Biochemist: Which surface of the target does the binder cover?

Structural biologist: A patch of strands and a neighbouring loop on a bacterial PemK/MazF family toxin, from a type II toxin-antitoxin system. It mixes hydrophobic side chains with positively charged ones.

Biochemist: Here is the target: MHSGEIVLVDLVQSDGKTKRRPALLLRQMPPFNDWLLCGVSTQLHQEVAGFDIPLSSGQAYFKETGLLKDSIIRLGFLAVLPSRQIIGKIGTVPSEVISLALERLSLHLKP

And here is the starting binder, a nanobody: QVQLQESGGGLVQPGGSLRLSCAASGTDIKGDYMGWYRQAPGKERELVASIDSDDDGGYAESVEGRFTISRDNVKNTLYLQMNSLKPEDTAMYYCRDYVTQSWGQGTQVTVSS

Folding the sequences together gives this model.
């Protein structure tokens, strides 16, 4: 598993229910190398402009994501999960997308 | 052992229809993310349809409106309904279960005048 993989995970939603959904692997976290990840959603109206990252079917790399619908990388939808809870890989994003995600998260955390 | 077995391919005229089946054994496919891929000679394998845990389908632009992915949990079988077939749809078609990381062996679809 590597940063930039899009994977299937079970994530707890705000209503307390668990839903299997795509997520972007961001970075392994100490001390156990669990994965920091963020949810990927097709609910485009939920995009926070300038923070969330759109995944558009018109982008050249979209076919590598394993997604077939326009989506959003929701950087506010975070979880840390052990590798055993990652169900399977569906695709990848370019390193530039990971760099952007980490930059935006870093800036947000350090106001 | 998890096995996926595709069937339903064949020779069809342009504008025709086929339904592909992917019968699963050794696992229950209910709620699994699954997909149909195709590979034409000399081309890379491409994703054409996917189904999520809620049975919502997604489609590549080249097949949107013509193909429909579905699943029968009683028969433990994934389907791809292909309508309005075109010569460019000619390919070997594979099913994949992302949860088990399994592939089928493929079924040939040939669309020829």

Structural biologist: Numbering runs sequentially along each chain, not by an antibody scheme. Every structure and change in binding here is predicted, not measured. Each trial makes replacements in the parent, meaning the best binder so far, and is compared with it.

Biochemist: The first trial combines D32N in CDR1 with S50Y and G57I in CDR2, where the old residues graze target R20, L68 and K69, respectively. Is this variant predicted to bind less well?

Structural biologist: Yes, less well. It has no reliable placement on the target, so its contacts cannot explain the loss, and no single replacement can be blamed.

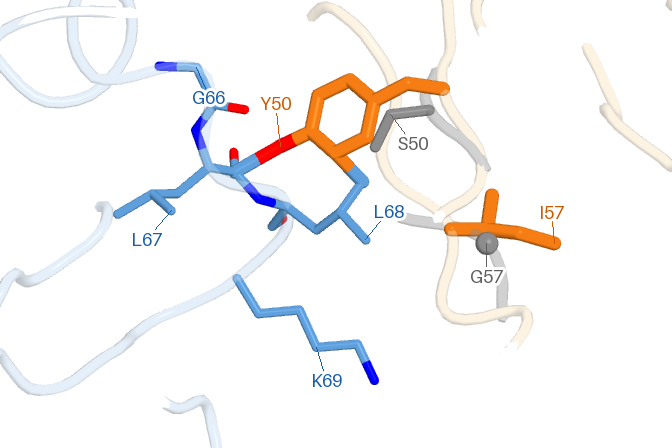
Close-up of S50Y and G57I near target G66 to K69, with old side chains gray, new ones orange and target residues blue. These views use one predicted model apiece and draw its polar contacts as dashes; some don't hold up in repeat predictions, and the text doesn't count them.

Biochemist: Binder Y59, in CDR2, just brushes target L68. What does Y59W do to predicted affinity?

Structural biologist: It reduces it, and the pose becomes uncertain. The larger ring may be hard to accommodate at this edge.

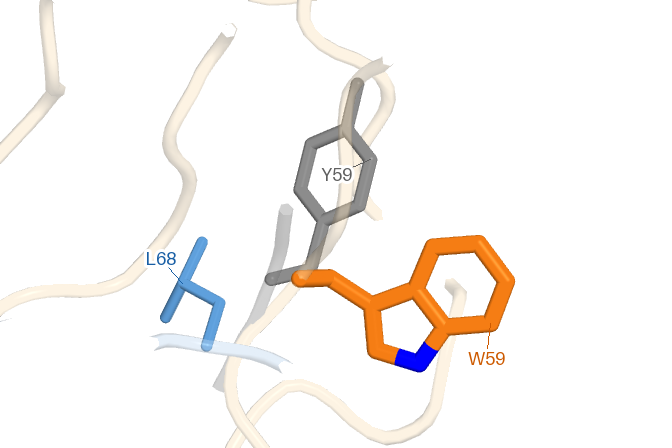
Y59W beside target L68.

Biochemist: Next come Y33W, S50N and Y98V. Y33 in CDR1 rests on target L8 and P22, S50 grazes target L68, and Y98 in CDR3 lies against target I90. True or false: together they are expected to favor binding.

Structural biologist: True, by a large margin, and this becomes the parent. W33 keeps the tyrosine's partners, N50 settles against target L68, and V98 meets target L8 and G88. A broader ring and a compact valine plausibly fit the hydrophobic strands better, but the credit belongs to the whole set.

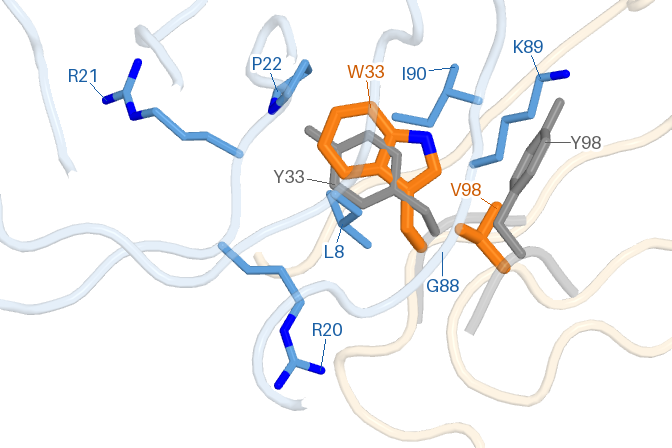
Y33W and Y98V among target L8, P22, G88 and I90.

Biochemist: Binder G58, in CDR2, lightly touches target L68 and K69. How does G58F alter the modelled interaction?

Structural biologist: It greatly diminishes it, leaving no trustworthy pose. This position may need glycine's small size or backbone freedom.

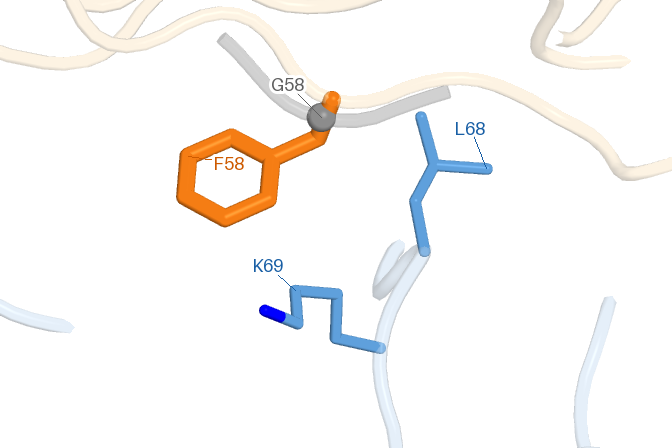
G58F near target L68 and K69.

Biochemist: Binder V98 sits against target L8 and G88. Is V98Q predicted to bind less well than the parent?

Structural biologist: Yes, less well. Glutamine keeps target L8 and trades G88 for I90, probably putting a polar amide in surroundings too greasy for it.

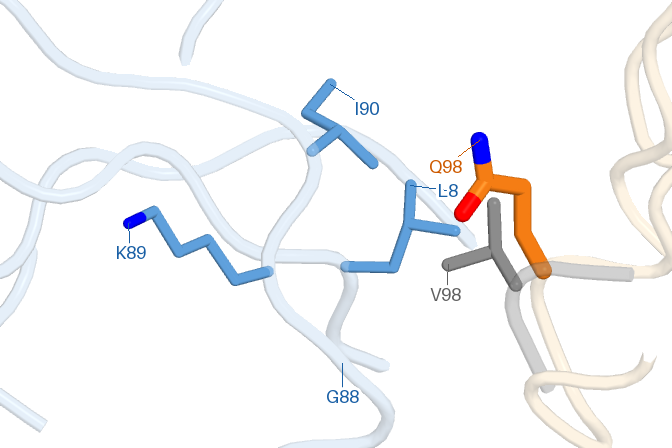
V98Q with target L8, G88, K89 and I90.

Biochemist: Its CDR3 neighbour V99 leans on target I87. What does V99Y do to computed affinity?

Structural biologist: It reduces it sharply. No dependable pose emerges, and the aromatic ring may simply be too large.

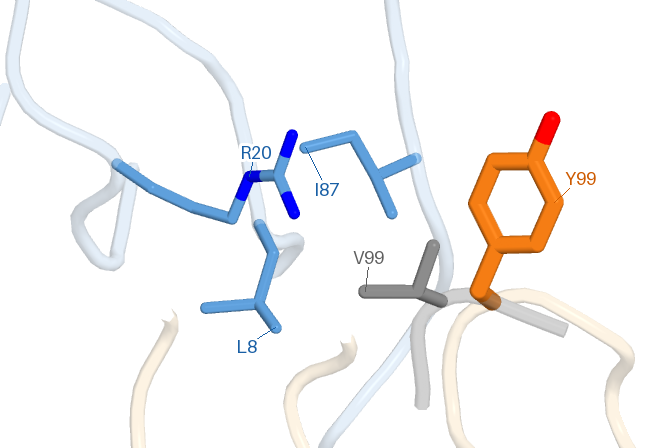
V99Y with target L8, R20 and I87.

Biochemist: True or false: V99L, a milder replacement at that same I87 contact, is predicted to favor binding.

Structural biologist: False; it is predicted to disfavor it. Leucine still reaches target I87, and binder V98 even picks up target I90, so the contacts do not explain the loss.

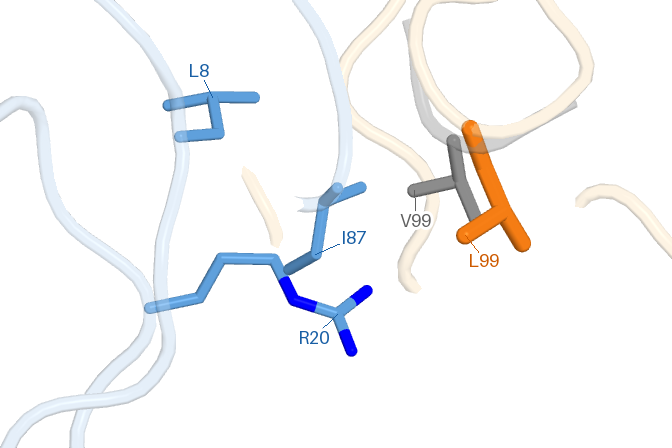
V99L with target L8, R20 and I87.

Biochemist: Now S53W and D56W in CDR2, with V98M. In the parent, S53 skims target R20, D56 forms a salt bridge with target K69, and V98 meets target L8 and G88. How does the modelled interaction change?

Structural biologist: It is greatly diminished, and the binder cannot be placed with confidence. Two bulky rings, the removed charge or the longer side chain at 98 could each contribute.

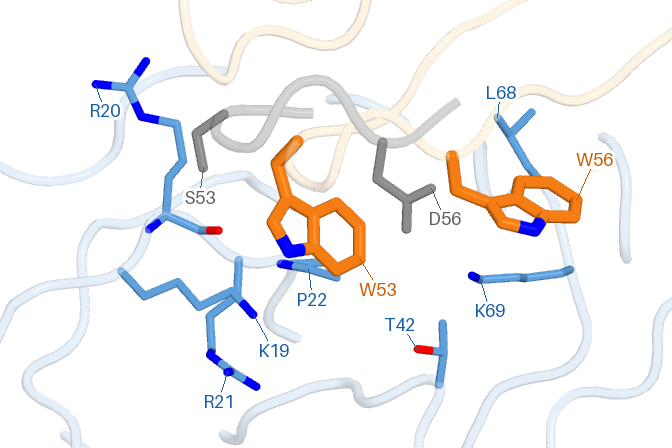
S53W and D56W near target K19, R20, L68 and K69.

Biochemist: Then D54W, G58R and V98L. D54 in CDR2 pairs with target K19, G58 brushes target L68 and K69, and V98 rests on target L8 and G88. Is weaker binding predicted?

Structural biologist: Yes, far weaker, with no reliable pose. Removing a salt bridge and adding arginine near a lysine both look unfavorable, though this trial cannot separate them from the leucine.

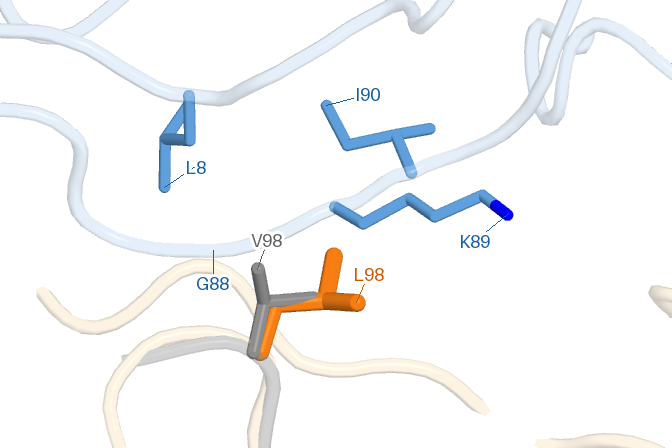
V98L, with the variant laid onto the earlier design's pose, near target L8, G88, K89 and I90.

Biochemist: Binder R96, in CDR3, hydrogen-bonds to the backbone of target K89. What does R96I do to predicted affinity?

Structural biologist: It lowers it. Isoleucine makes no lasting contact with the target, and its side chain cannot donate that hydrogen bond, which likely accounts for the loss.

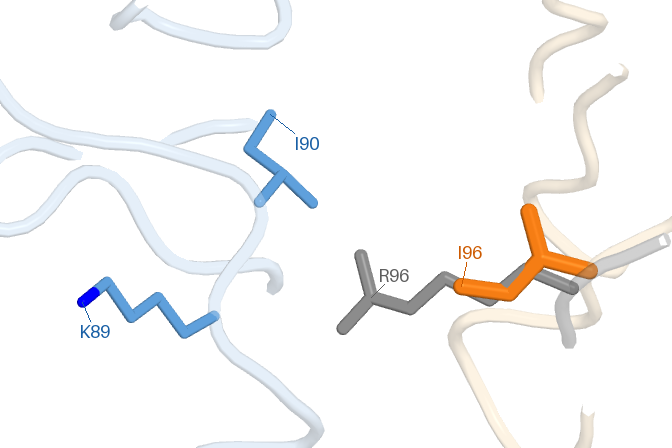
R96I beside target K89 and I90.

Biochemist: Binder G57 hardly reaches target K69. True or false: G57D is expected to favor binding.

Structural biologist: True, and it is carried forward. D57 makes a backbone hydrogen bond to target K69, while binder D56 loses its salt bridge to that lysine. The loop seems to settle differently, in a worthwhile exchange.

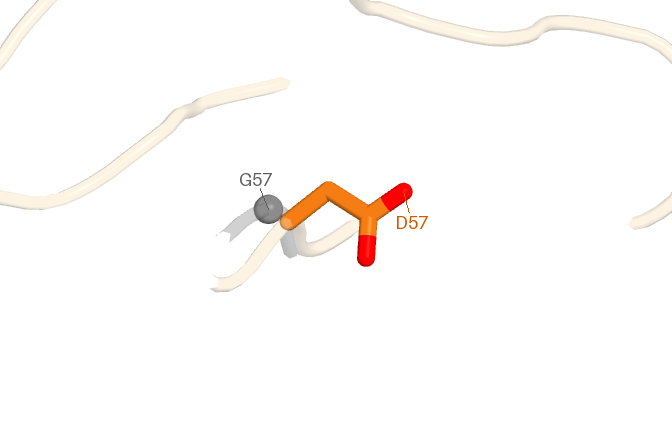
G57D, with no target residue close enough to be drawn.

Biochemist: How does V98L alone, at the contact with target L8 and G88, alter the modelled interaction?

Structural biologist: It greatly diminishes it, and the pose is no longer dependable. Leucine is hydrophobic too, but longer and branched farther from the backbone, so shape appears to matter.

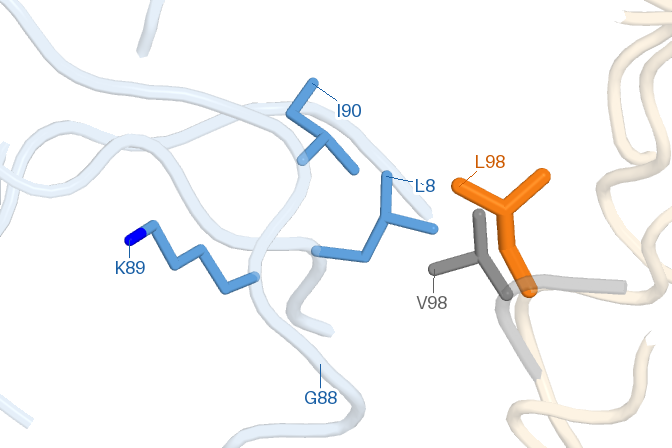
V98L near target L8, G88, K89 and I90.

Biochemist: V98Y returns the original tyrosine to that spot against target L8 and G88. Is it predicted to bind less well?

Structural biologist: Yes, less well, which shows that valine contributes in its own right. Tyrosine lies on target I90 instead, and binder R96 loses its hydrogen bond to target K89, suggesting a shifted CDR3. Since tyrosine costs less than leucine, size alone is not the explanation.

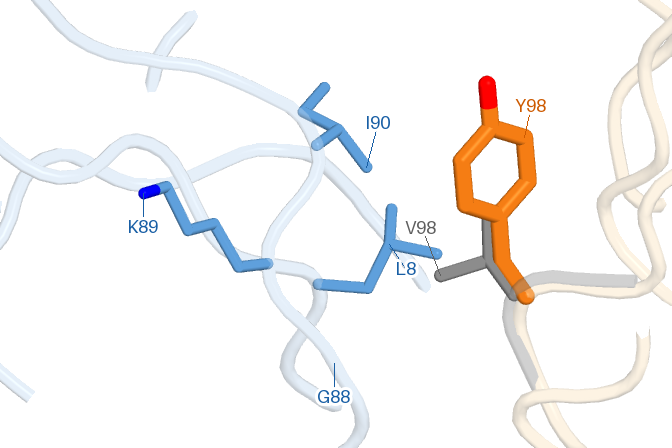
V98Y near target L8, G88, K89 and I90.

Biochemist: Binder N50 nestles against target L68. What does N50V do to computed affinity?

Structural biologist: It reduces it greatly, with no credible pose to inspect. Valine might seem a natural partner for leucine, but asparagine's shape or polar amide apparently matters more here.

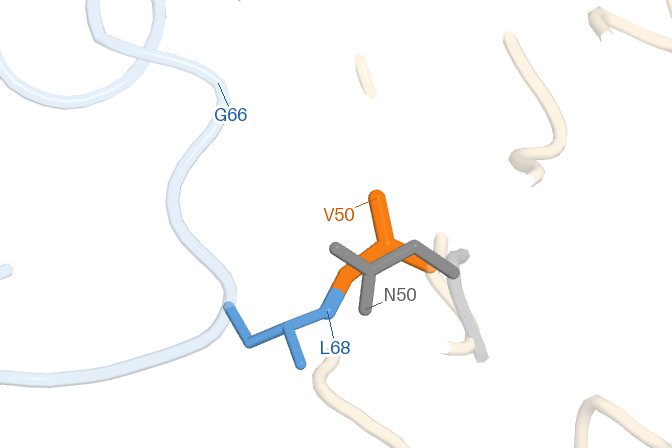
N50V beside target G66 and L68.

Biochemist: Binder D56 now only grazes target K69. True or false: D56S is predicted to favor binding.

Structural biologist: False; predicted binding weakens. Serine holds no steady contact with the target. Even without a salt bridge, aspartate may offer useful attraction to the nearby lysine.

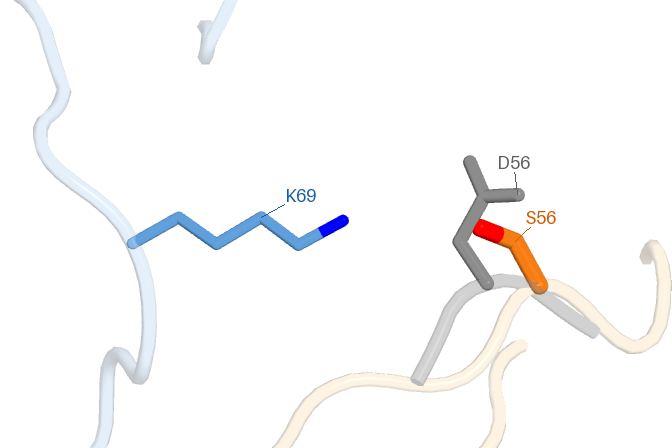
D56S beside target K69.

Biochemist: Binder D57 has that backbone hydrogen bond to target K69. How does D57S alter the modelled interaction?

Structural biologist: It leaves it about the same, and the parent keeps D57. Serine makes the same bond, which suggests that the negative charge is dispensable here.

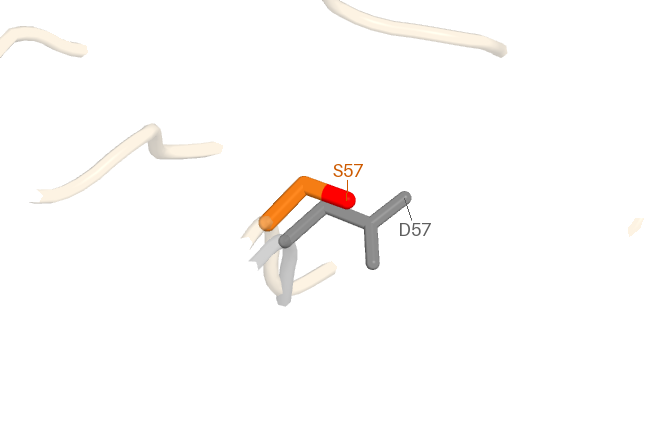
D57S, with no target residue near enough to be shown.

Biochemist: Binder S53 makes only glancing contact with target R20. Is S53T predicted to bind less well?

Structural biologist: No, better, and it becomes the parent. Threonine lies against target R20 and hydrogen-bonds to its backbone, while binder W33 gains contact with target L67. The added methyl group probably supplies packing and helps orient the hydroxyl.

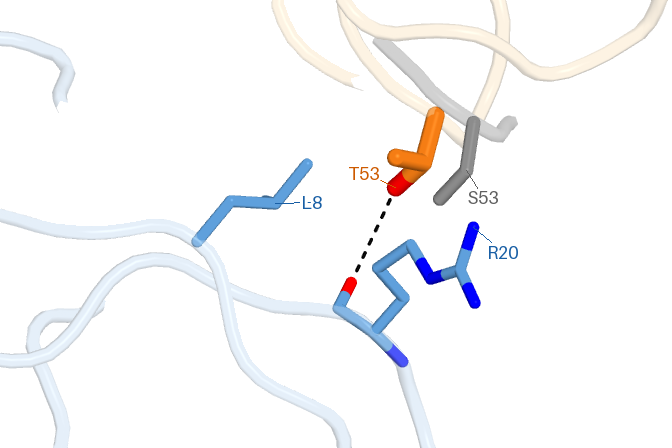
S53T with target L8 and R20.

Biochemist: Binder D54 forms a salt bridge with target K19. What does D54E do to predicted affinity?

Structural biologist: It leaves it essentially alone, so D54 stays. Glutamate keeps the bridge, with the flexible lysine presumably accommodating the extra length.

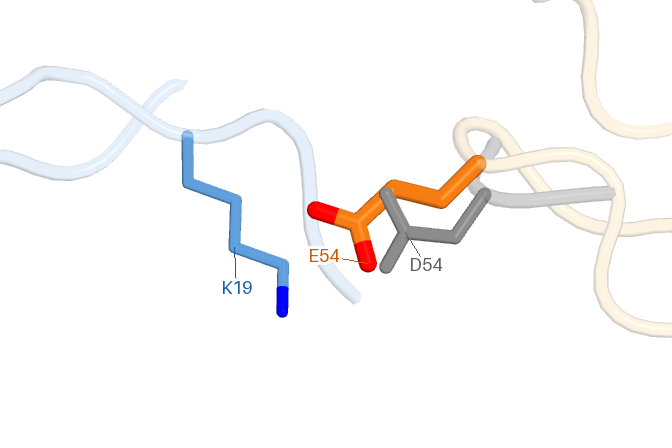
D54E beside target K19.

Biochemist: Binder Y59 still just brushes target L68. True or false: Y59I is expected to favor binding.

Structural biologist: False; predicted binding is about the same, and Y59 stays. Isoleucine touches target L68 just as lightly, so the ring seems unnecessary. Binder N50 gains a hydrogen bond to the backbone of target G66, without evident benefit.

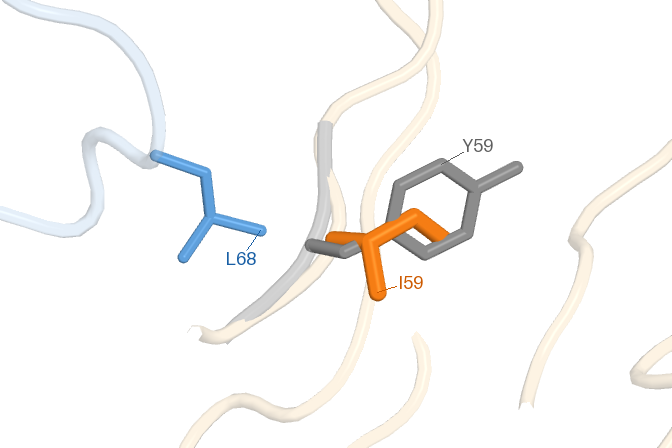
Y59I beside target L68.

Biochemist: Which design is best overall?

Structural biologist: The one carrying Y33W, S50N, S53T, G57D and Y98V: QVQLQESGGGLVQPGGSLRLSCAASGTDIKGDWMGWYRQAPGKERELVANIDTDDDDGYAESVEGRFTISRDNVKNTLYLQMNSLKPEDTAMYYCRDVVTQSWGQGTQVTVSS

It is predicted to bind far better than the starting nanobody, and its interface is modelled with confidence.

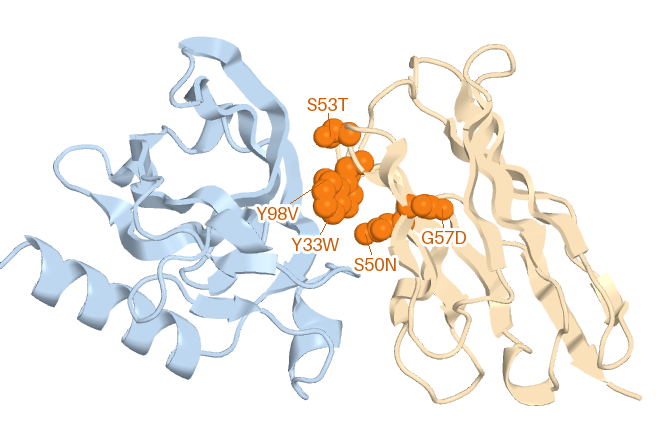
The whole final complex, with the target pale blue, the binder pale orange and side chains that differ from the start as orange spheres.

Biochemist: So what does this target want from a binder?

Structural biologist: The predictions favor a closely fitted hydrophobic centre. Binder W33 spreads a broad aromatic ring over target L8, P22, L67 and I90, although its replacement is never tested alone. Compact valines suit binder positions 98 and 99, the first against target L8 and G88, the second against target I87. On the target's loop, binder framework residue L47 covers G66 and L68, and binder N50 also rests on L68.

Around that centre, they favor polar contacts: binder T53 and R96 hydrogen-bonding to the target backbone at R20 and K89, either acidic residue at binder 54 for target K19, and aspartate or serine at binder 57 for the backbone bond to target K69. Aspartate is also preferred over serine at binder 56.

They disfavor treating every hydrophobic contact as room for more bulk. In the binder, that means avoiding leucine or tyrosine at 98 and 99, glutamine at 98, phenylalanine at 58 and tryptophan at 59, and keeping polar N50 and R96 over the branched hydrophobic side chains tried there.